User: How does this nanobody sit on its target, an Hpt domain-containing protein from Eubacteriales?

Target: MTLQECYEKLGGDYGAVSSRLPSEKFIQKYVLKFAEDKTMELLESSFEGGNFDEAFRAAHTIKGMCQNLSFARLEKSSSALTEALRGGRSPEAPELLQRVREDYELTADTIKEYKSGL

Starting nanobody: QVQLQESGGGSVQAGGSLKLSCAASGRISDADAMGWFRQAPGQDREFVATIFDDDDTDYADSVKGRFTISRDNAKNTGYLQMNSLKPEDTAVYYCAAFYLFGLPGSGNLFYWGQGTQVTVSS

In silico complex, binder last:
């Protein structure tokens, strides 16, 4: 699959990232680095352990990476969770975490499929 | 914060060579990539070259084979060797540092230098 097809499948905006980053190789390098990042594991463990300050920071970090890479689908769900964790755990946070988990899995699995065809 | 200062620009005849330097302060050794961009009058800023943190490189097609990007982490300095210069290479050249996750307290992906003028006469 191509990098553009990877973006389409994960619900990203290839046009936006192409206008922001200087080349396809540049985008590829950081798309692949995203799949190796451990922030989602931190988000999961801190939320389950009740450390909602750390969970907030992890969600905010995922949102920022998605903004930088134009992963629009995961950005939207991670942004919602970030707001639900700001200043403490809101009642909707568990449901929003499940949304982030689903979008993250789609994103990471799509990147792994992309990587396997390189 | 990261501060970048370019040097080595100037005027040269077509076919000549120049070597640009980009001295950095702060945390440039943590940069995910360093790059060079250029802007001619009345045009958008154009990608020239990138060196990544694993020392892999990328070049615009217009400069491949003529320009070489490198860096010296011990000196906290990036370089652009420009050979076989053409009048079309005339521009202000900007050094940039890229941080995928940003520096703490900042959302900026790129930090830019002030620019150095390169003029190539026919």
């Amino acid at each position: 699959m191509t990098l553009q097809e990877c973006y389409e499948k994960l619900g990203g905006d290839y046009g936006a990232v192409s206008s922001r980053l200087p080349s396809e190789k540049f985008i590829q390098k950081y798309v692949l680095k995203f799949a190796e990042d451990k922030t989602m594991e931190l988000l999961e463990s801190s939320f389950e352990g009740g450390n909602f300050d750390e969970a907030f920071r992890a969600a905010h970090t995922i949102k920022g990476m998605c903004q930088n890479l134009s992963f629009a689908r995961l950005e939207k769900s991670s942004s919602a969770l970030t707001e639900a964790l700001r200043g403490g755990r809101s009642p909707e946070a568990p449901e929003l975490l499940q949304r982030v988990r689903e979008d993250y899995e789609l994103t990471a699995d799509t990147i792994k499929e992309y990587k396997s065809g390189l | 914060q990261v501060q970048l200062q370019e040097s080595g620009g100037g005027s040269v005849q077509a076919g000549g060579s120049l070597k640009l330097s980009c001295a950095a302060s702060g945390r440039i050794s943590d940069a995910d990539a360093m790059g060079w961009f250029r802007q001619a009058p009345g045009q958008d800023r154009e990608f020239v070259a990138t060196i990544f943190d694993d020392d892999d490189t990328d070049y615009a097609d217009s400069v491949k084979g003529r320009f070489t990007i490198s860096r010296d982490n011990a000196k906290n300095t990036g370089y652009l060797q420009m050979n076989s210069l053409k009048p079309e290479d005339t521009a202000v050249y900007y050094c940039a540092a890229f941080y995928l996750f940003g520096l703490p307290g900042s959302g900026n992906l790129f930090y830019w230098g002030q620019g150095t003028q390169v003029t190539v006469s026919s």

Expert: The structures and every effect on binding described here come from computer prediction, not measurement. Numbering runs sequentially along each chain, without an antibody scheme.

The nanobody covers a mostly helical face. Its Phe52, Phe98, Leu100 and Phe110 gather around the target's Phe26 and Tyr30, while aspartates in CDR1 and CDR2 pair with the target's Lys25, Lys29 and Lys33. Framework residues Phe37 and Phe47 rest against the target's loop residue Pro22, and CDR3 extends to the target's Arg20, Met65, Asn68 and Leu69.

User: What does changing the binder's leucine 109 to methionine in CDR3 do?

Expert: It is predicted to be tolerated, with no clear change in binding. The flexible methionine keeps leucine's contacts with the target's Arg20 and Asn68 and also reaches Leu21. The starting design remains the current lead.

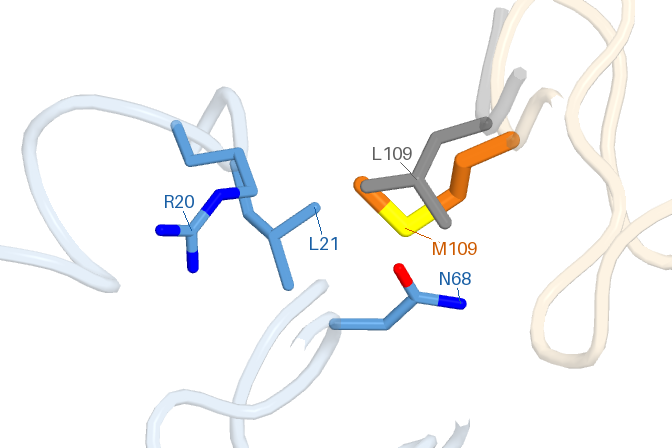
Leucine 109 to methionine beside the target's Arg20, Leu21 and Asn68, with the old side chain gray, the new one orange and target residues blue. These views use one predicted model apiece and draw its polar contacts as dashes; the description keeps to bonds found in a majority of the models.

User: And aspartate 54 to alanine, in CDR2?

Expert: That is predicted to be very damaging, so the lead stands. Alanine cannot make aspartate's salt bridge to the target's Lys29, and the binder's Asp56 also loses its bridge to Lys25. The acidic residues probably hold this loop against the lysines together.

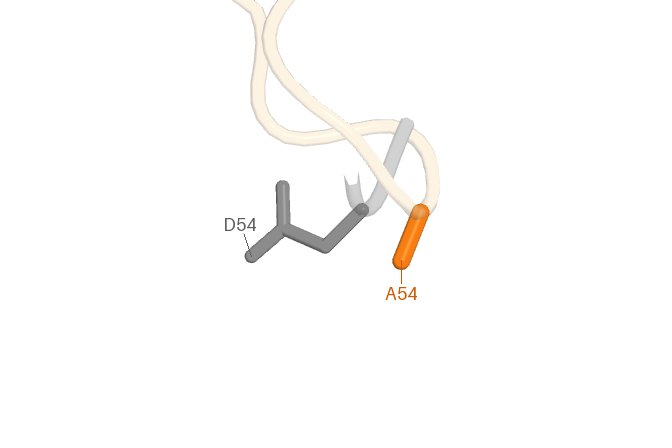
Aspartate 54 to alanine, with the old binder laid onto the new pose and no target residue near enough to draw.

User: What about aspartate 32 to isoleucine in CDR1, with aspartate 54 to asparagine and leucine 100 to tyrosine in CDR3?

Expert: This variant is predicted to bind far worse and is set aside. Ile32 lies against the target's Lys29, Tyr30 and Lys33, but lacks aspartate's salt bridge to Lys33 and backbone hydrogen bond to Tyr30. Neutral Asn54 only grazes Lys29. Tyr100 meets Lys33 in place of Tyr30, Asn68 and Leu69. Lost charge pairing may contribute, but no single change can be blamed.

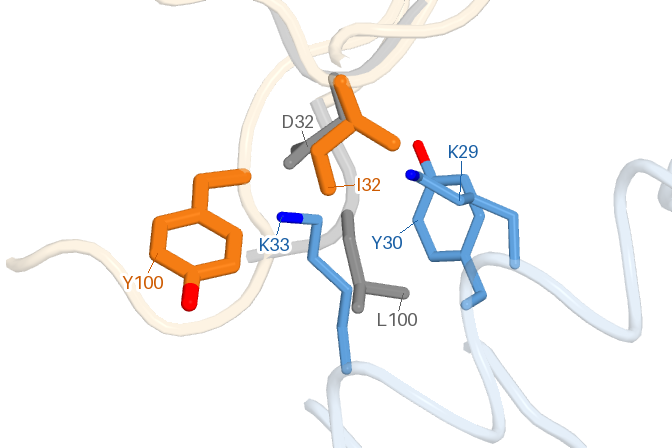
Leucine 100 to tyrosine and aspartate 32 to isoleucine near the target's Lys29, Tyr30 and Lys33, with the old binder laid onto the new pose.

User: Suppose CDR2 takes threonine 57 to leucine and aspartate 58 to serine, and CDR3 takes phenylalanine 110 to tryptophan?

Expert: The combination is expected to hurt, and the lead is unchanged. Leu57 keeps the backbone hydrogen bond to the target's Lys25. Ser58 loses aspartate's hydrogen bond to Ser23 and its contact with Lys25, while the larger Trp110 stays on Phe26 but trades Leu21 for Pro22. Their separate effects are unknown.

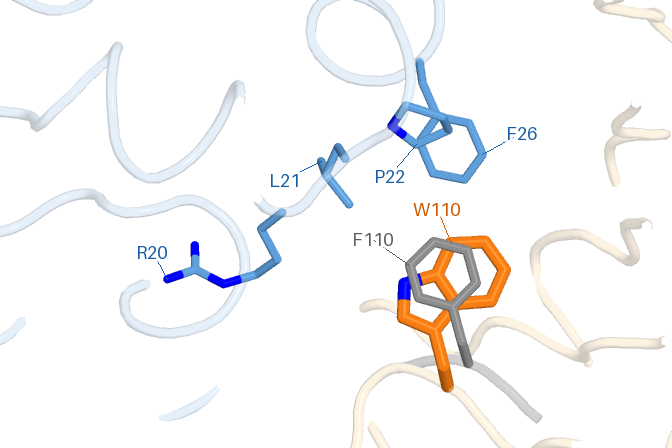
Phenylalanine 110 to tryptophan beside the target's Arg20, Leu21, Pro22 and Phe26.

User: How does phenylalanine 101 to leucine, in CDR3, fare?

Expert: It is predicted to be advantageous, and this variant becomes the current lead. Leucine retains the contact with the target's Met65, and the binder's Leu100 now reaches Met65 too. A smaller hydrophobic side chain may let the loop settle more closely.

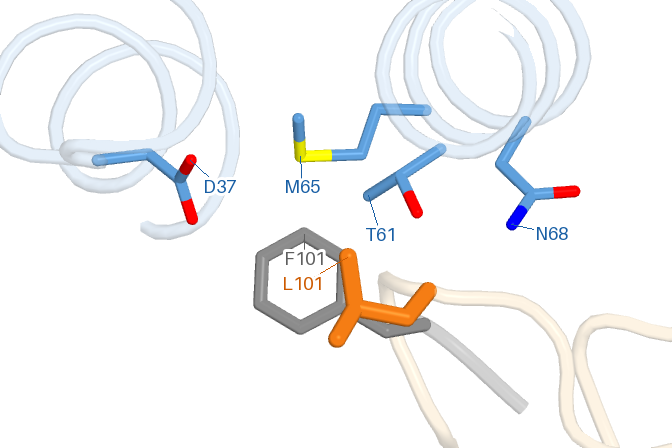
Phenylalanine 101 to leucine among the target's Asp37, Thr61, Met65 and Asn68.

User: With Leu101 in place, what about leucine 100 to valine?

Expert: Here it is predicted to bind worse, so Leu100 stays. Valine keeps the target's Tyr30 and Leu69 and the backbone bond to Asn68, but exchanges Met65 for Phe26. Despite gains elsewhere, the binder's Phe98 loses Tyr30 and its Phe110 loses Phe26. The shorter side chain may unsettle these aromatic neighbours.

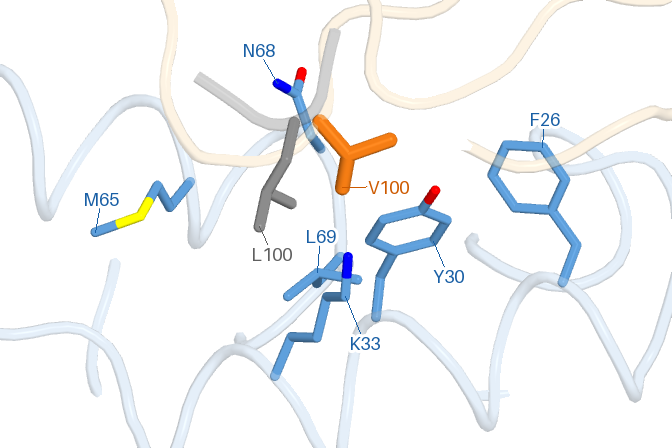
Leucine 100 to valine among the target's Phe26, Tyr30, Lys33, Met65, Asn68 and Leu69.

User: And phenylalanine 52 to serine, in CDR2?

Expert: This change is expected to hurt and is not kept. The ring spans the target's Phe26, Lys29 and Tyr30, whereas serine reaches only Lys29. The binder shifts, and its Phe98 loses Tyr30. In this setting, the ring's hydrophobic cover seems to be missed.

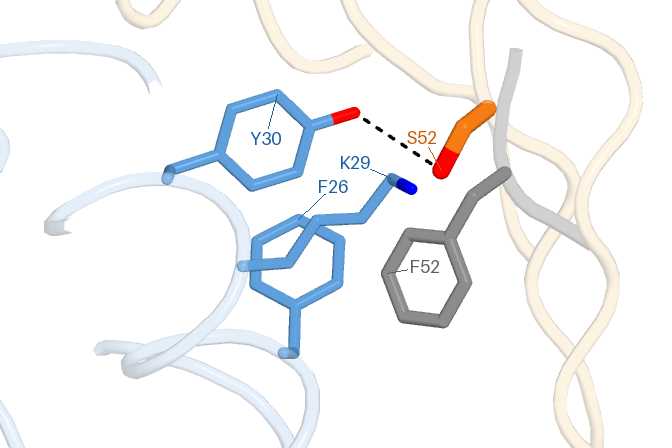
Phenylalanine 52 to serine beside the target's Phe26, Lys29 and Tyr30.

User: What if it is phenylalanine 52 to glutamate?

Expert: Glutamate is predicted to be severely damaging, and the lead holds. No reliable placement of the binder emerges, so its contacts cannot be read. Although the target's Lys29 is nearby, a charge against Phe26 and Tyr30 is plausibly costly.

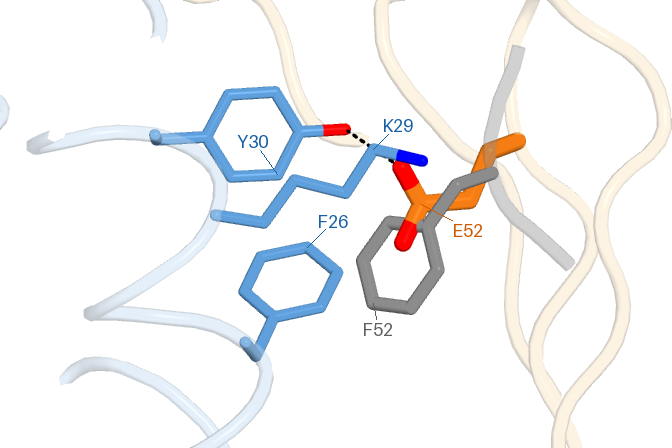
Phenylalanine 52 to glutamate with the target's Phe26, Lys29 and Tyr30.

User: How about aspartate 54 to isoleucine, aspartate 58 to tryptophan and phenylalanine 110 to leucine together?

Expert: The variant is predicted to bind much worse and is dropped. It removes the side chains that pair with the target's Lys29, hydrogen-bond to Ser23 and cover Pro22 and Phe26. The modelled arrangement is too uncertain to show what replaces them, and the changes cannot be judged individually.

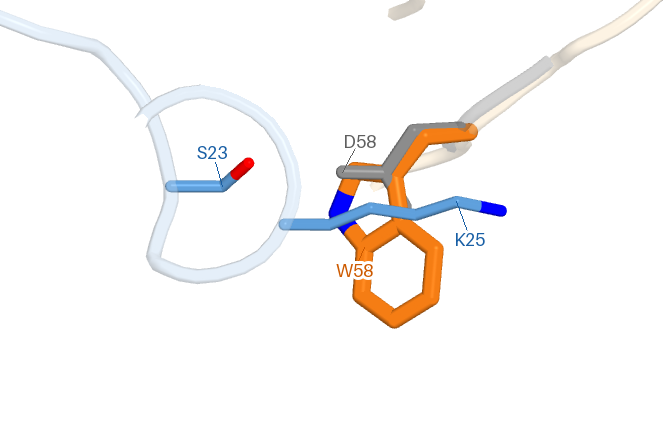
Aspartate 58 to tryptophan near the target's Ser23 and Lys25, with the variant laid onto the earlier design's pose.

User: What does aspartate 32 to threonine do alone?

Expert: It is predicted to be damaging, so Asp32 stays. Threonine touches the target's Tyr30 and Lys33, but the backbone hydrogen bond to Tyr30 disappears. The binder's Phe98 and Phe110 also lose Tyr30 and Phe26, respectively. Aspartate may help position CDR1 in a way this branched side chain does not.

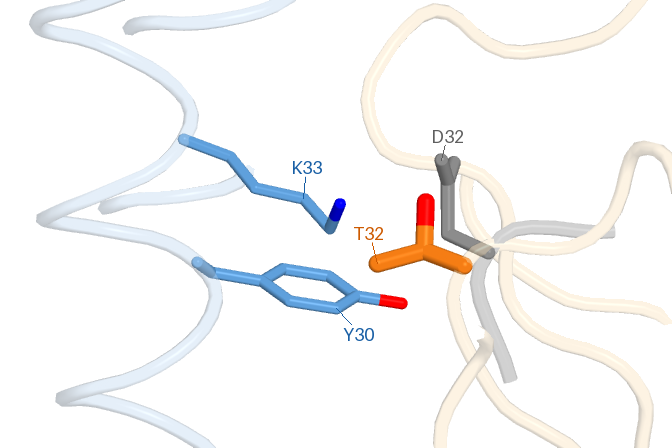
Aspartate 32 to threonine beside the target's Tyr30 and Lys33.

User: And leucine 100 to alanine?

Expert: Alanine is expected to hurt, leaving the lead as it is. It keeps the target's Tyr30 and the backbone bond to Asn68 but loses Met65 and Leu69. A methyl group is probably too small for this hydrophobic patch.

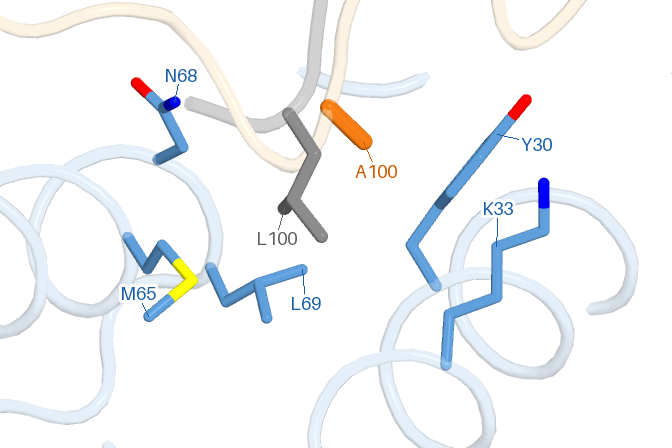
Leucine 100 to alanine among the target's Tyr30, Lys33, Met65, Asn68 and Leu69.

User: What about leucine 100 to arginine?

Expert: This is predicted to bind worse and is not adopted. Arginine makes no lasting contact, the binder moves, and its Leu101 leaves the target's Met65. A positive charge likely suits neither the hydrophobic patch nor the target's nearby Lys33.

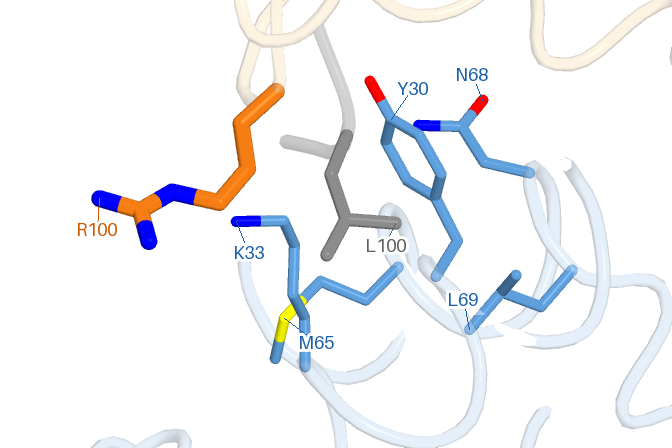
Leucine 100 to arginine with the target's Tyr30, Lys33, Met65, Asn68 and Leu69.

User: How does leucine 109 to tyrosine compare?

Expert: Tyrosine is predicted to be tolerated, binding about as well as the current lead, which keeps Leu109. Either side chain lies against the target's Arg20 and Asn68. Together with the methionine variant, this suggests room for different bulky residues.

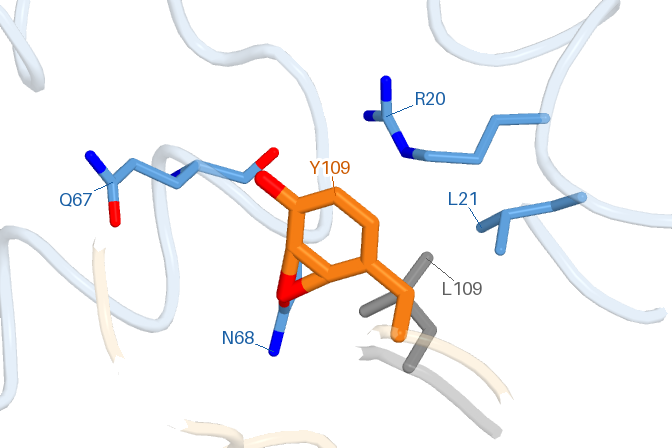
Leucine 109 to tyrosine beside the target's Arg20, Leu21, Gln67 and Asn68.

User: Suppose phenylalanine 52 to serine comes with phenylalanine 98 to isoleucine and leucine 103 to valine, both in CDR3?

Expert: Together they are predicted to be advantageous, and all three enter the current lead. Ser52 again reaches only the target's Lys29, and Ile98 keeps Phe26 but loses Tyr30. Val103 brushes Thr61, Gly64 and Met65, where leucine had no lasting contact.

The binder resettles: its Thr50 gains the target's Pro22, its Tyr99 makes a backbone hydrogen bond to Asn68, and its Leu100 gains Leu21 while leaving Met65 and Leu69. Since Ser52 alone is predicted to hurt, the benefit seems to need one or both CDR3 changes, perhaps because smaller side chains allow a different fit.

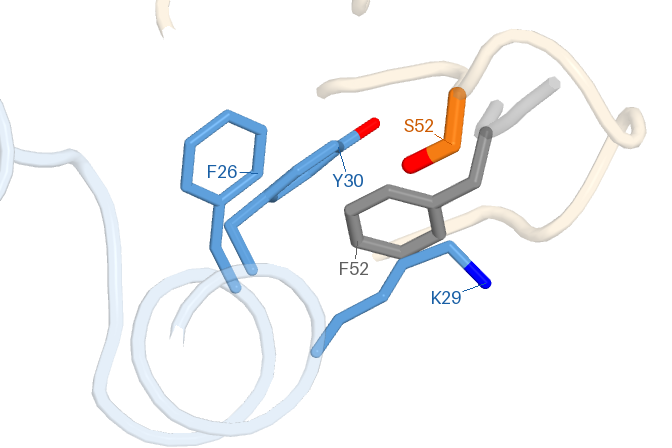
Phenylalanine 52 to serine near the target's Phe26, Lys29 and Tyr30.

User: On that lead, what does phenylalanine 110 to glutamate do?

Expert: It is predicted to be very damaging, so Phe110 stays. The ring now only skims the target's Arg20. Glutamate makes no stable contact, and the binder's Leu109 loses the target's Leu21. These small differences hardly explain so large an effect.

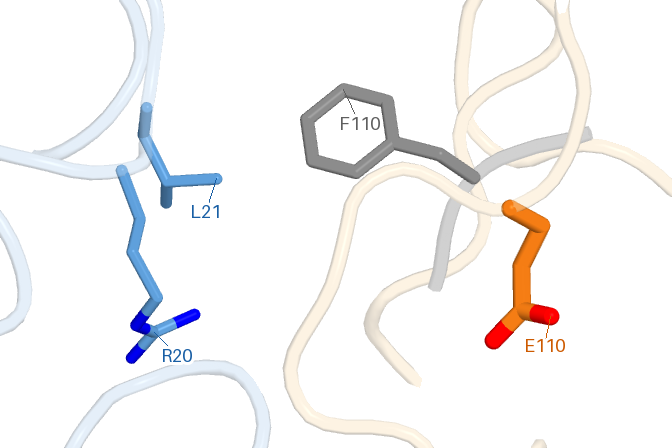
Phenylalanine 110 to glutamate near the target's Arg20 and Leu21.

User: And phenylalanine 110 to lysine?

Expert: Lysine is also expected to hurt badly and is not kept, although it hydrogen-bonds to the backbone of the target's Arg20. With either charge disfavored, the ring may be supporting the shape of CDR3, something the target contacts cannot show.

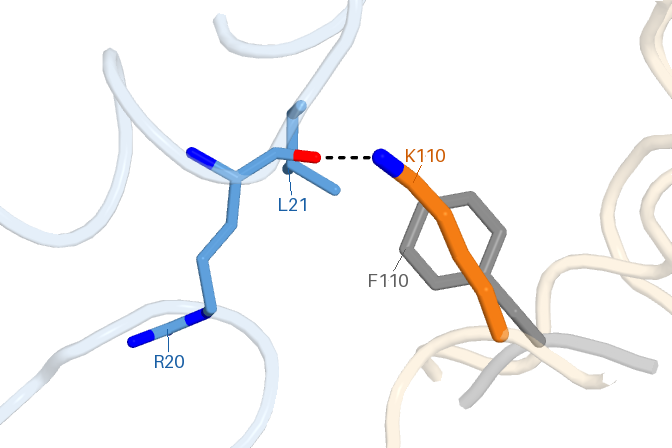
Phenylalanine 110 to lysine near the target's Arg20 and Leu21.

User: What does leucine 100 to valine do in this background?

Expert: Now it is predicted to bind better, and it joins the current lead. Valine keeps the target's Phe26 and Tyr30 and the backbone bond to Asn68, trading Leu21 for Leu69. The binder's Asp53 loses its salt bridge to Lys33. The same change is predicted to hurt alongside Phe52, Phe98 and Leu103, so the preferred size apparently depends on the surrounding residues.

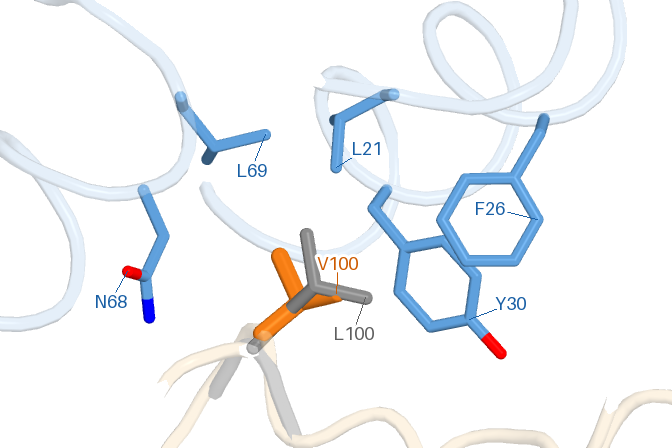
Leucine 100 to valine among the target's Leu21, Phe26, Tyr30, Asn68 and Leu69.

User: What about the binder's alanine 33 to valine, in CDR1?

Expert: That is predicted to be strongly damaging, so Ala33 stays. Valine adds the target's Tyr30 to alanine's contact with Phe26, but the binder's Ser52 loses a hydrogen bond to Tyr30, and its Pro104 and Gly105 come away from His60. The extra bulk may wedge the surfaces apart.

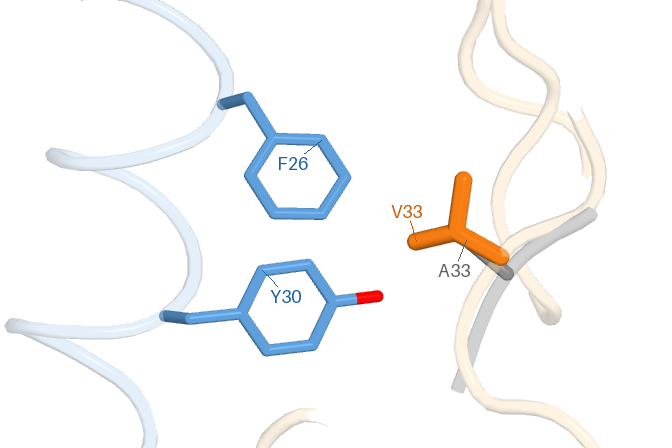
Alanine 33 to valine beside the target's Phe26 and Tyr30.

User: Which design comes out best overall?

Expert: The one carrying phenylalanine 52 to serine, phenylalanine 98 to isoleucine, leucine 100 to valine, phenylalanine 101 to leucine and leucine 103 to valine. It is predicted to bind far better than the start, with a confidently modelled interface.

Its sequence: QVQLQESGGGSVQAGGSLKLSCAASGRISDADAMGWFRQAPGQDREFVATISDDDDTDYADSVKGRFTISRDNAKNTGYLQMNSLKPEDTAVYYCAAIYVLGVPGSGNLFYWGQGTQVTVSS

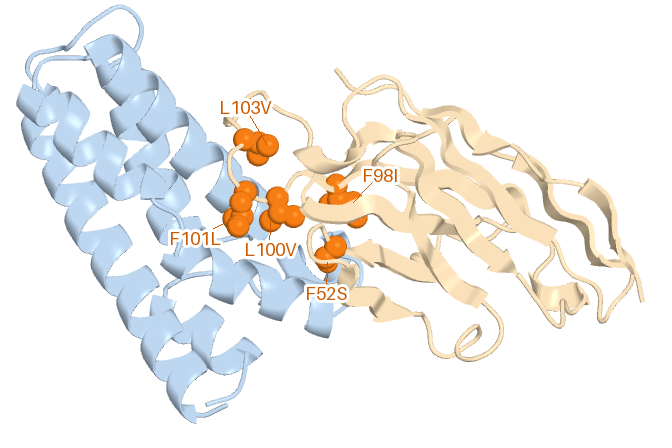
The whole final complex, with the target pale blue, the binder pale orange and side chains that differ from the start as orange spheres.

User: So what does this target want from a binder?

Expert: The predictions favor compact hydrophobic side chains around the target's Phe26, Tyr30, Met65 and Leu69, supplied by the binder's Ala33, Ile98, Val100 and Leu101. Small, polar Ser52 suits the target's Tyr30 in the company of the CDR3 changes.

They also favor an acidic CDR2, with Asp54 and Asp56 facing the target's Lys29 and Lys25, and Asp58 bonding to Ser23. The binder's Asp32 and its backbone bond to Tyr30 are worth keeping. CDR3 backbone bonds reach the target's Asn68 and His60, while framework phenylalanines cover Pro22. Binder position 109 accepts varied bulky residues, and 110 fares best as phenylalanine.

In the binder, the predictions argue against removing the charge at 54, adding bulk at 33, shrinking 100 to alanine, or placing glutamate at 52, arginine at 100 or either charge at 110. The preferred size at 52 and 100 depends on the rest of the interface, so those positions are best judged together with their neighbours.